The target is a Myb-like domain-containing protein from Zostera marina, possibly a single domain of it.

Target sequence: MSRFTRSRIIPDWSLHEMLTLILEIDAVYDEHGSNTISSHQKWNIIADHLIALNICRNSFQCRGKWDSLLFEYRVIKDWESRSRYQTASTSRSNGDDSYWCLKADKRKDLKLPIEFNRELFGLIEGFVIKRSSKPKIT

Starting nanobody (VHH), numbered sequentially along the chain: QVQLQESGGGLVQPGGSLRLSCAASGSTLIGSSNGWYRQVPGKERELVATISRRGSTYFADSARGRFTISRGNAKNTVYLQMNNLKPEDTAVYYCWSFNTSTRGGLTWGQGTQVTVSS

All structures and effects described here are computed predictions, assessed at the interface and not measured.

The first mutant combines T50M and R54Y in the nanobody's CDR2 with T100I in CDR3. T50 has no steady contact, R54 lies against target D30 and hydrogen-bonds to the backbone of D30 and E31, and T100 packs against target E24. The set is predicted to be strongly deleterious, and no reliable complex emerges. Trading polar side chains for greasier ones may suit this acidic patch poorly, though no single substitution can be blamed.

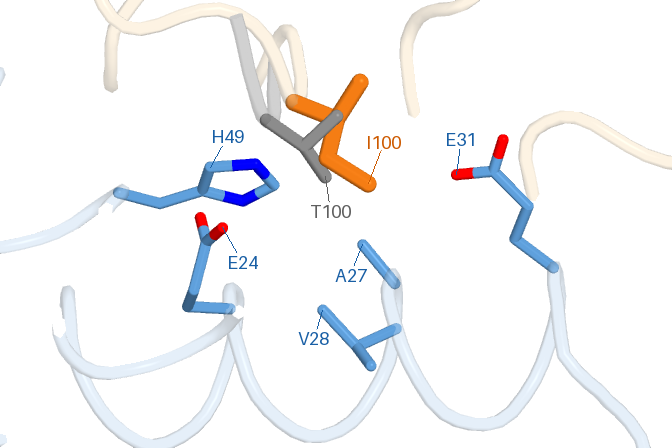
T100I laid onto the earlier pose near target E24, A27 and H49, with the old side chain gray, the new one orange and target residues blue. These views use one predicted model apiece and draw its polar contacts as dashes; only those that persist from model to model count as bonds in the text.

Again from the starting design, S52G, T100P and L106S replace a CDR2 serine that grazes target D30 and K130, the threonine on E24, and a CDR3 leucine resting on target L23. The calculation heavily disfavors this mutant and cannot place it with confidence. Serine would give up hydrophobic cover of L23, while glycine and proline could each reshape a loop.

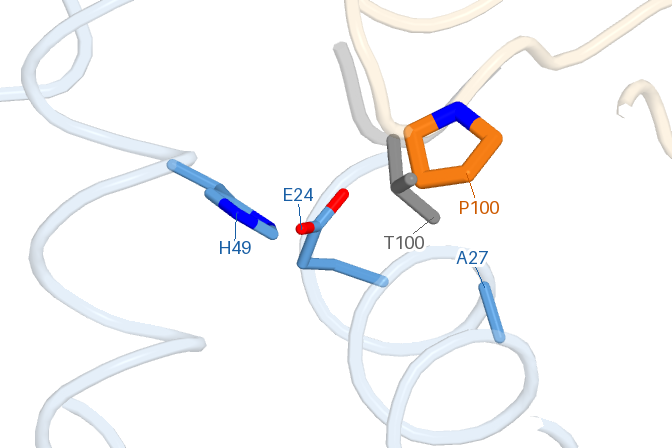
T100P superposed on the earlier pose, with target E24, A27 and H49.

Next come R53Y, G104W and L106I. Nanobody R53 forms a salt bridge with target E31, G104 brushes target L53, and L106 sits on L23. This mutant is predicted to bind much worse, and its docking is uncertain. Tyrosine cannot supply the charge that pairs with E31, and tryptophan may be too much bulk for a glycine site.

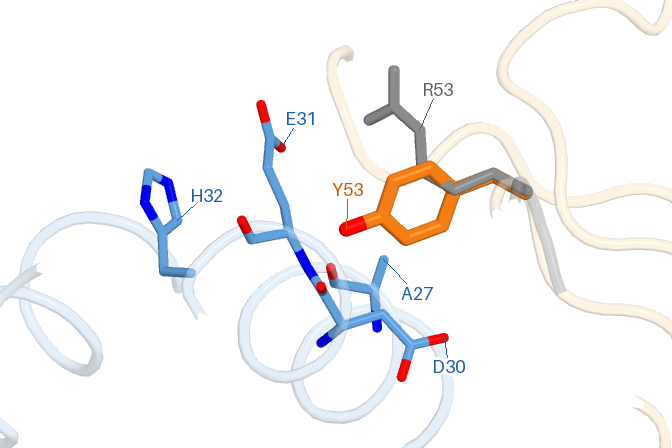
R53Y overlaid on the earlier pose beside target D30, E31 and H32.

F98M alters only the CDR3 phenylalanine that packs against target L23 and E24. It is predicted to be severely damaging, leaving no dependable binding mode. Methionine is also hydrophobic, so the site probably needs the broad, rigid face of a ring.

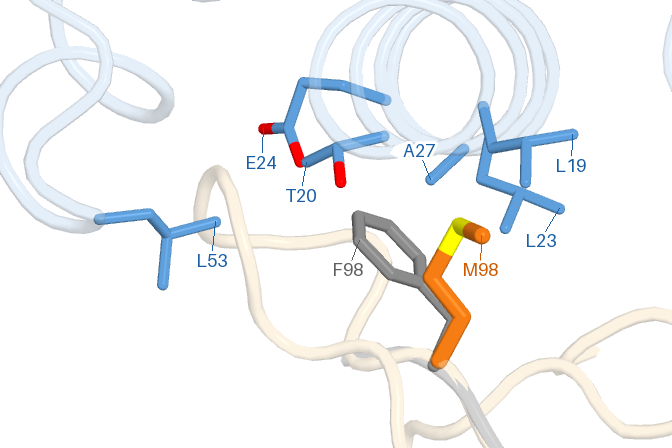
F98M set onto the earlier pose among target T20, L23, E24 and L53.

G105P replaces a CDR3 glycine in marginal contact with target L53. On the starting design it is predicted to diminish binding sharply, and the model settles on no clear arrangement. So slight a contact does not explain this; proline may restrict the loop in a way this background cannot absorb.

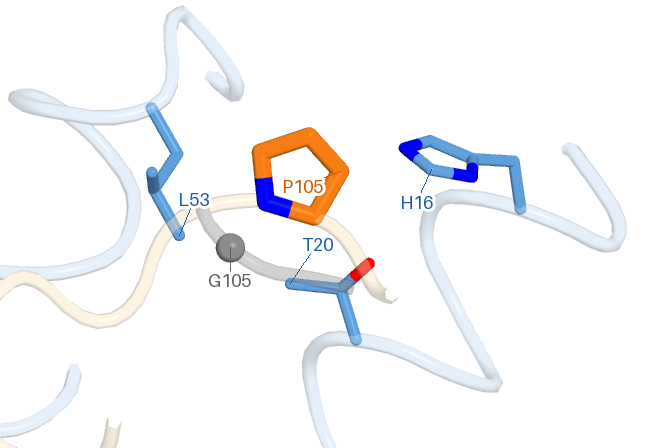
G105P laid onto the earlier pose near target H16, T20 and L53.

S52I, Y58F and N99Q are tested together. S52 skims target D30 and K130, and N99 has no consistent partner. Y58, in CDR2, hydrogen-bonds to target E125 and lies along E125, G126 and I129. The combination is strongly disfavored by the calculation, with no trustworthy pose. Phenylalanine lacks the hydroxyl for E125 and isoleucine would put a nonpolar group near two charges, either of which might contribute.

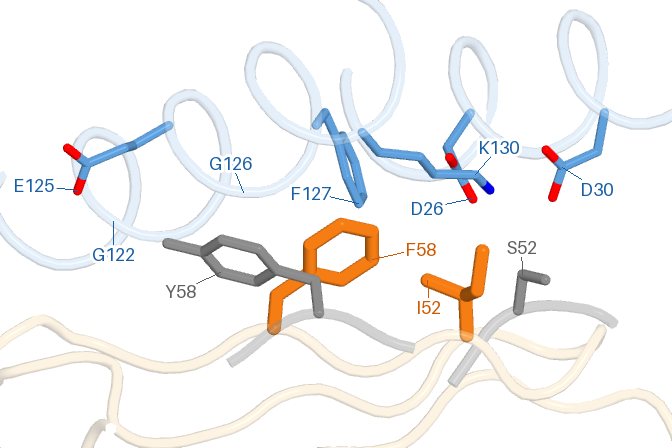
Y58F and S52I, with target D30, E125, G126 and K130.

N99S, T100R and L106F all fall in CDR3, where N99 is free of steady contacts, T100 meets target E24 and L106 meets L23. The mutant is predicted to be highly deleterious, and the complex is poorly defined. Arginine looks like a natural partner for E24, but the added bulk at 100 or 106 may outweigh any attraction.

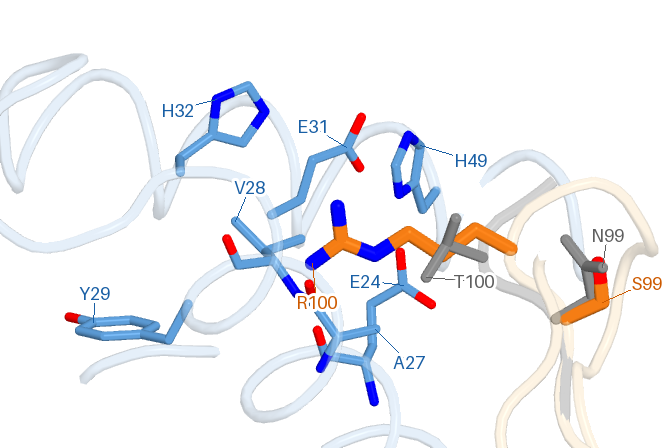
T100R and N99S superposed on the earlier pose near target E24, E31 and H49.

S33Q lengthens a CDR1 serine that makes no steady contact with the target. This substitution is predicted to boost binding greatly, and it becomes the running best. Q33 hydrogen-bonds to the backbone of target L23 and packs against L23 and D26, while nanobody W96 picks up a contact with target L123. Glutamine apparently spans a gap that serine cannot, bringing an amide to the helix without disturbing the existing aromatic side chains.

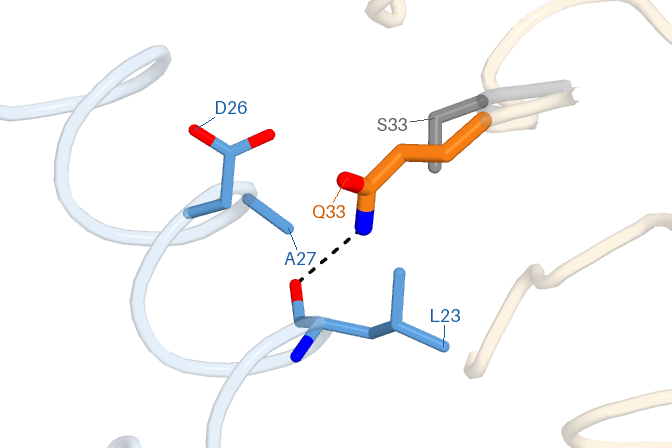
S33Q beside target L23, D26 and A27.

With Q33 carried forward, Y58H changes the tyrosine that bonds to target E125 and covers G126 and I129. On its own it is predicted to bind far worse, and no convincing complex is found. The smaller ring may lose some of tyrosine's reach with nothing to compensate.

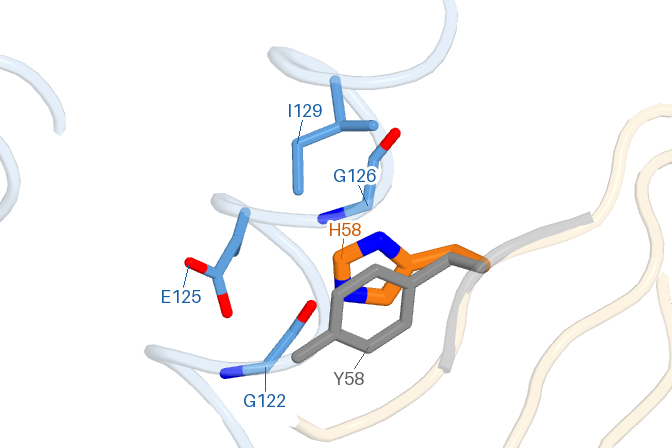
Y58H overlaid on the earlier pose, with target G122, E125, G126 and I129.

The next mutant carries R54W, F98S and T100E. In the running best, R54 bonds to the backbone of target D30, F98 nestles among target T20, L23, E24 and L53, and T100 lightly touches E24, H49 and L53. Together they are predicted to be very damaging, and the nanobody's placement becomes unreliable. Serine would vacate the aromatic site, and glutamate would bring a like charge toward E24.

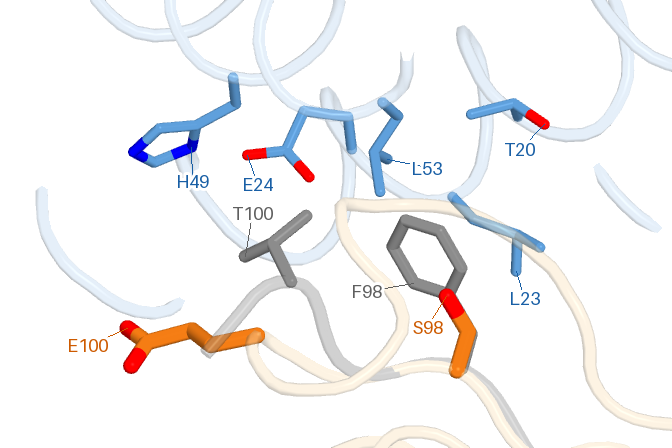
F98S and T100E laid onto the earlier pose among target T20, L23, E24, H49 and L53.

S52N, T100G and G105Y replace three residues with only glancing contacts: S52 with target D30 and K130, T100 with E24, H49 and L53, and G105 with L53. The calculation disfavors the mutant by a wide margin. N52 does gain a hydrogen bond to D30 and Y105 packs on L53, but G100 only grazes E24, and framework D61 loses its salt bridge to target R84. The local gains may come at the price of a poorer fit elsewhere.

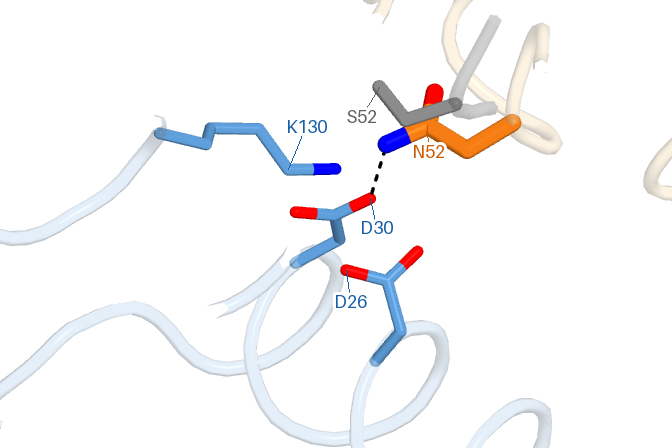
S52N with target D26, D30 and K130.

T50N, T57Y and F98L follow. T50 just reaches target L123 and K130, T57 brushes K130, and F98 fills its site beside L23. Binding is predicted to diminish steeply, with no well-defined pose. Leucine, like methionine, may be a poor stand-in for the ring, although the CDR2 substitutions could share the cost.

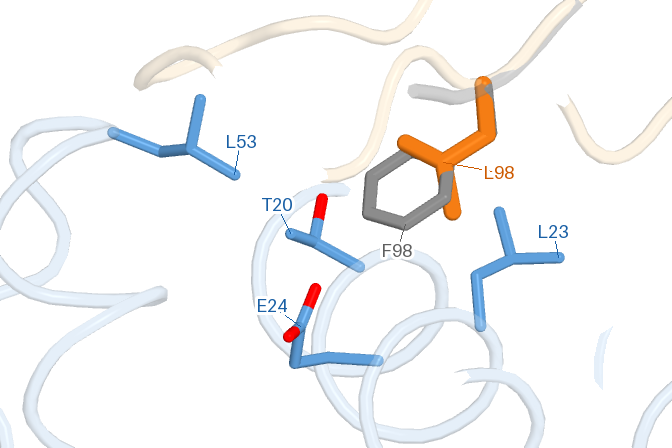
F98L superposed on the earlier pose among target T20, L23, E24 and L53.

T50N appears again with S52Y and R103W. T50 and S52 sit at the fringe of target K130, and R103, in CDR3, packs against target A52. This mutant is predicted to be strongly deleterious and cannot be docked with any certainty. The large aromatics might crowd the interface, but the contacts do not single out a cause.

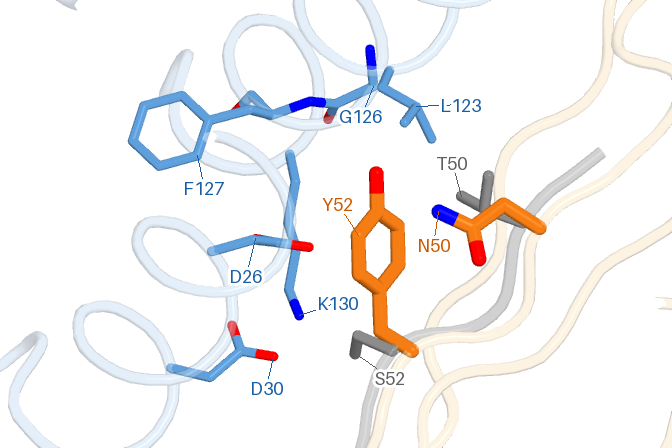
S52Y and T50N near target D26, D30, L123 and K130.

In S56E, W96L and G105K, the outgoing residues are a CDR2 serine grazing target K130, a CDR3 tryptophan contacting both L23 and L123, and the glycine near L53. The mutant is predicted to bind much worse, and its orientation is unresolved. Glutamate could in principle pair with K130, but leucine probably cannot bridge two target helices as tryptophan does.

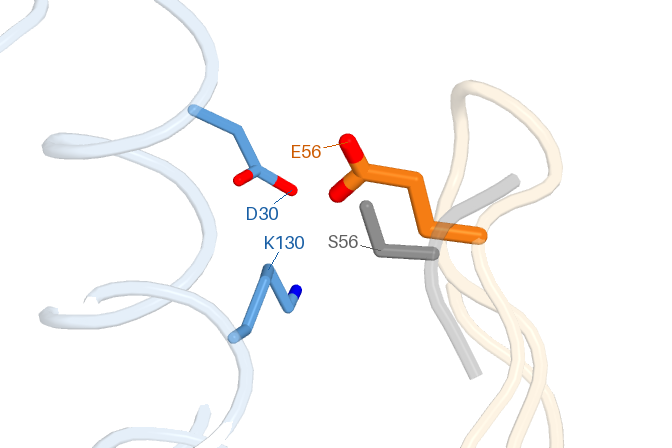
S56E beside target D30 and K130.

R53K, S56T and T57P are confined to CDR2. R53 pairs with target E31, packs on A27 and hydrogen-bonds to its backbone, while S56 and T57 only skim K130. The set is predicted to be deleterious, though less severely than the preceding mutant. K53 keeps the salt bridge but loses the A27 contacts, T56 still grazes K130, and P57 has no steady partner. Arginine's guanidinium may offer more than charge here, or proline may strain the loop.

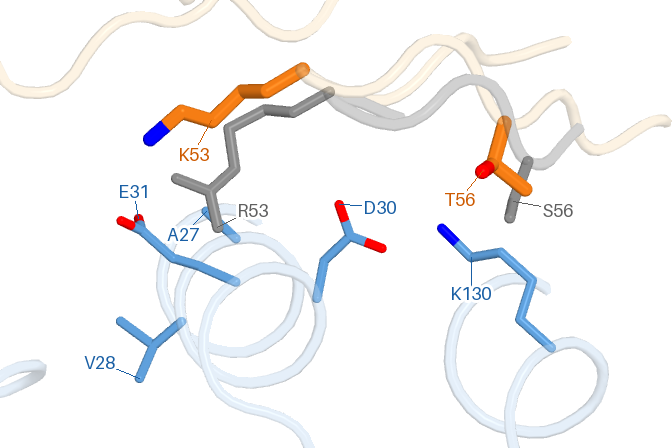
R53K and S56T with target A27, E31 and K130.

Q33A, R54S and F98Y alter the glutamine on target L23 and D26, the arginine bonded to the D30 backbone, and the phenylalanine among T20, L23, E24 and L53. The calculation strongly disfavors the combination. A33 loses its contacts and S54 only brushes D30, whereas Y98 keeps the packing and adds a hydrogen bond to E24. Given the effect of S33Q, losing the glutamine is a likely contributor.

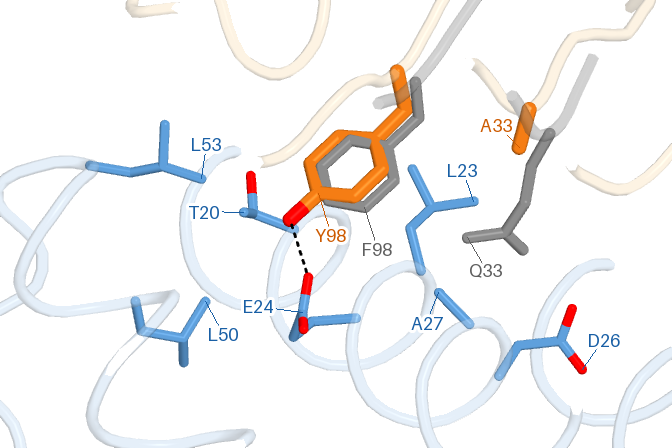
F98Y and Q33A among target T20, L23, E24, D26 and L53.

T50P, S52A and R103F replace the threonine near target L123 and K130, the serine near D30 and K130, and the arginine on A52. They are predicted to be highly damaging, and no credible complex results. Proline could disrupt the strand leading into CDR2, though the sparse contacts leave the reason open.

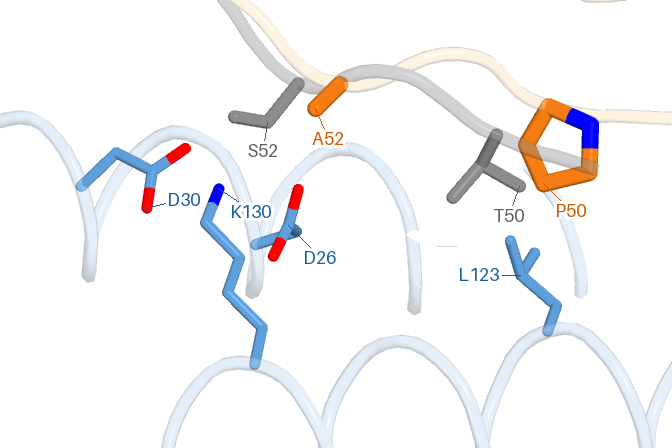
T50P and S52A near target D26, D30, L123 and K130.

Y58H, F98Y and G105P are now combined on the running best, still the S33Q design. Y58 lies on target E125, G126 and I129 and bonds to E125, F98 sits among T20, L23, E24 and L53, and G105 grazes L53. The mutant is predicted to be beneficial and becomes the running best. Y98 retains its packing and hydrogen-bonds to E24, P105 packs against L53, and the unchanged T100 gains hydrogen bonds to E24 and H49. H58 keeps only the packing on E125 and G126, and framework R45 loses its salt bridge to target E119.

Each of these substitutions appeared earlier in a strongly disfavored mutant, Y58H and G105P as lone changes, so their effects appear to depend on context. Perhaps Y98 and P105 together seat CDR3 well enough to offset the losses, but none can be credited individually.

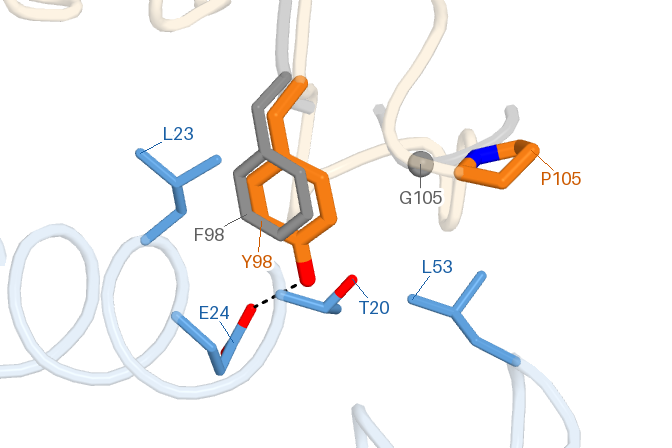
F98Y and G105P with target T20, L23, E24 and L53.

The overall best design carries S33Q, Y58H, F98Y and G105P. It has a confidently modelled interface and is predicted to bind far better than the start.

Final sequence: QVQLQESGGGLVQPGGSLRLSCAASGSTLIGSQNGWYRQVPGKERELVATISRRGSTHFADSARGRFTISRGNAKNTVYLQMNNLKPEDTAVYYCWSYNTSTRGPLTWGQGTQVTVSS

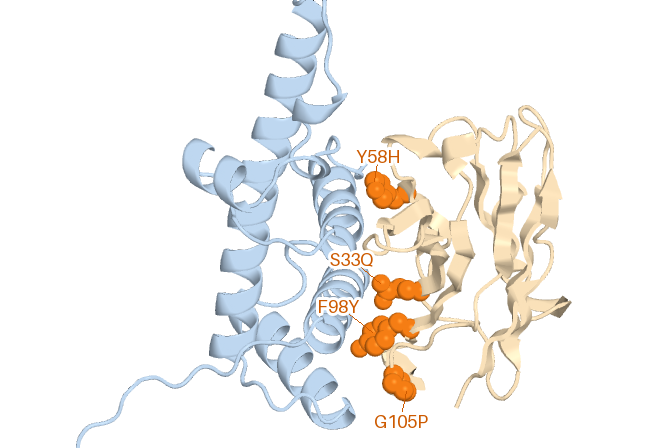
The whole final complex, with the target pale blue, the nanobody pale orange and side chains that differ from the start as orange spheres.

The predictions favor a binder that covers target L23 with hydrophobic side chains and satisfies the polar groups around it. On the nanobody, that means W96, L106 and an aromatic ring at 98, with tyrosine also reaching target E24. Glutamine at 33, bonding to the L23 backbone, is the one gain traced to a single substitution. A small hydroxyl side chain at 100 suits target E24 and H49, and arginines at 53 and 54 suit E31 and the D30 backbone. Across the interface, a ring at 58 lies on target E125 and G126. Framework Y37, E44, R45, E46 and L47 engage target R118, E119, G122 and L123, while D61 pairs with R84.

The calculations argue against removing the ring at 98 and, less directly, against shortening Q33, shrinking W96, replacing the CDR2 arginines or putting bulk or charge at 100. Mutants altering 50 or 52 are consistently disfavored, though always alongside other changes. H58 and P105 are favored only in combination with Y98 and Q33, and should not be assumed to help separately.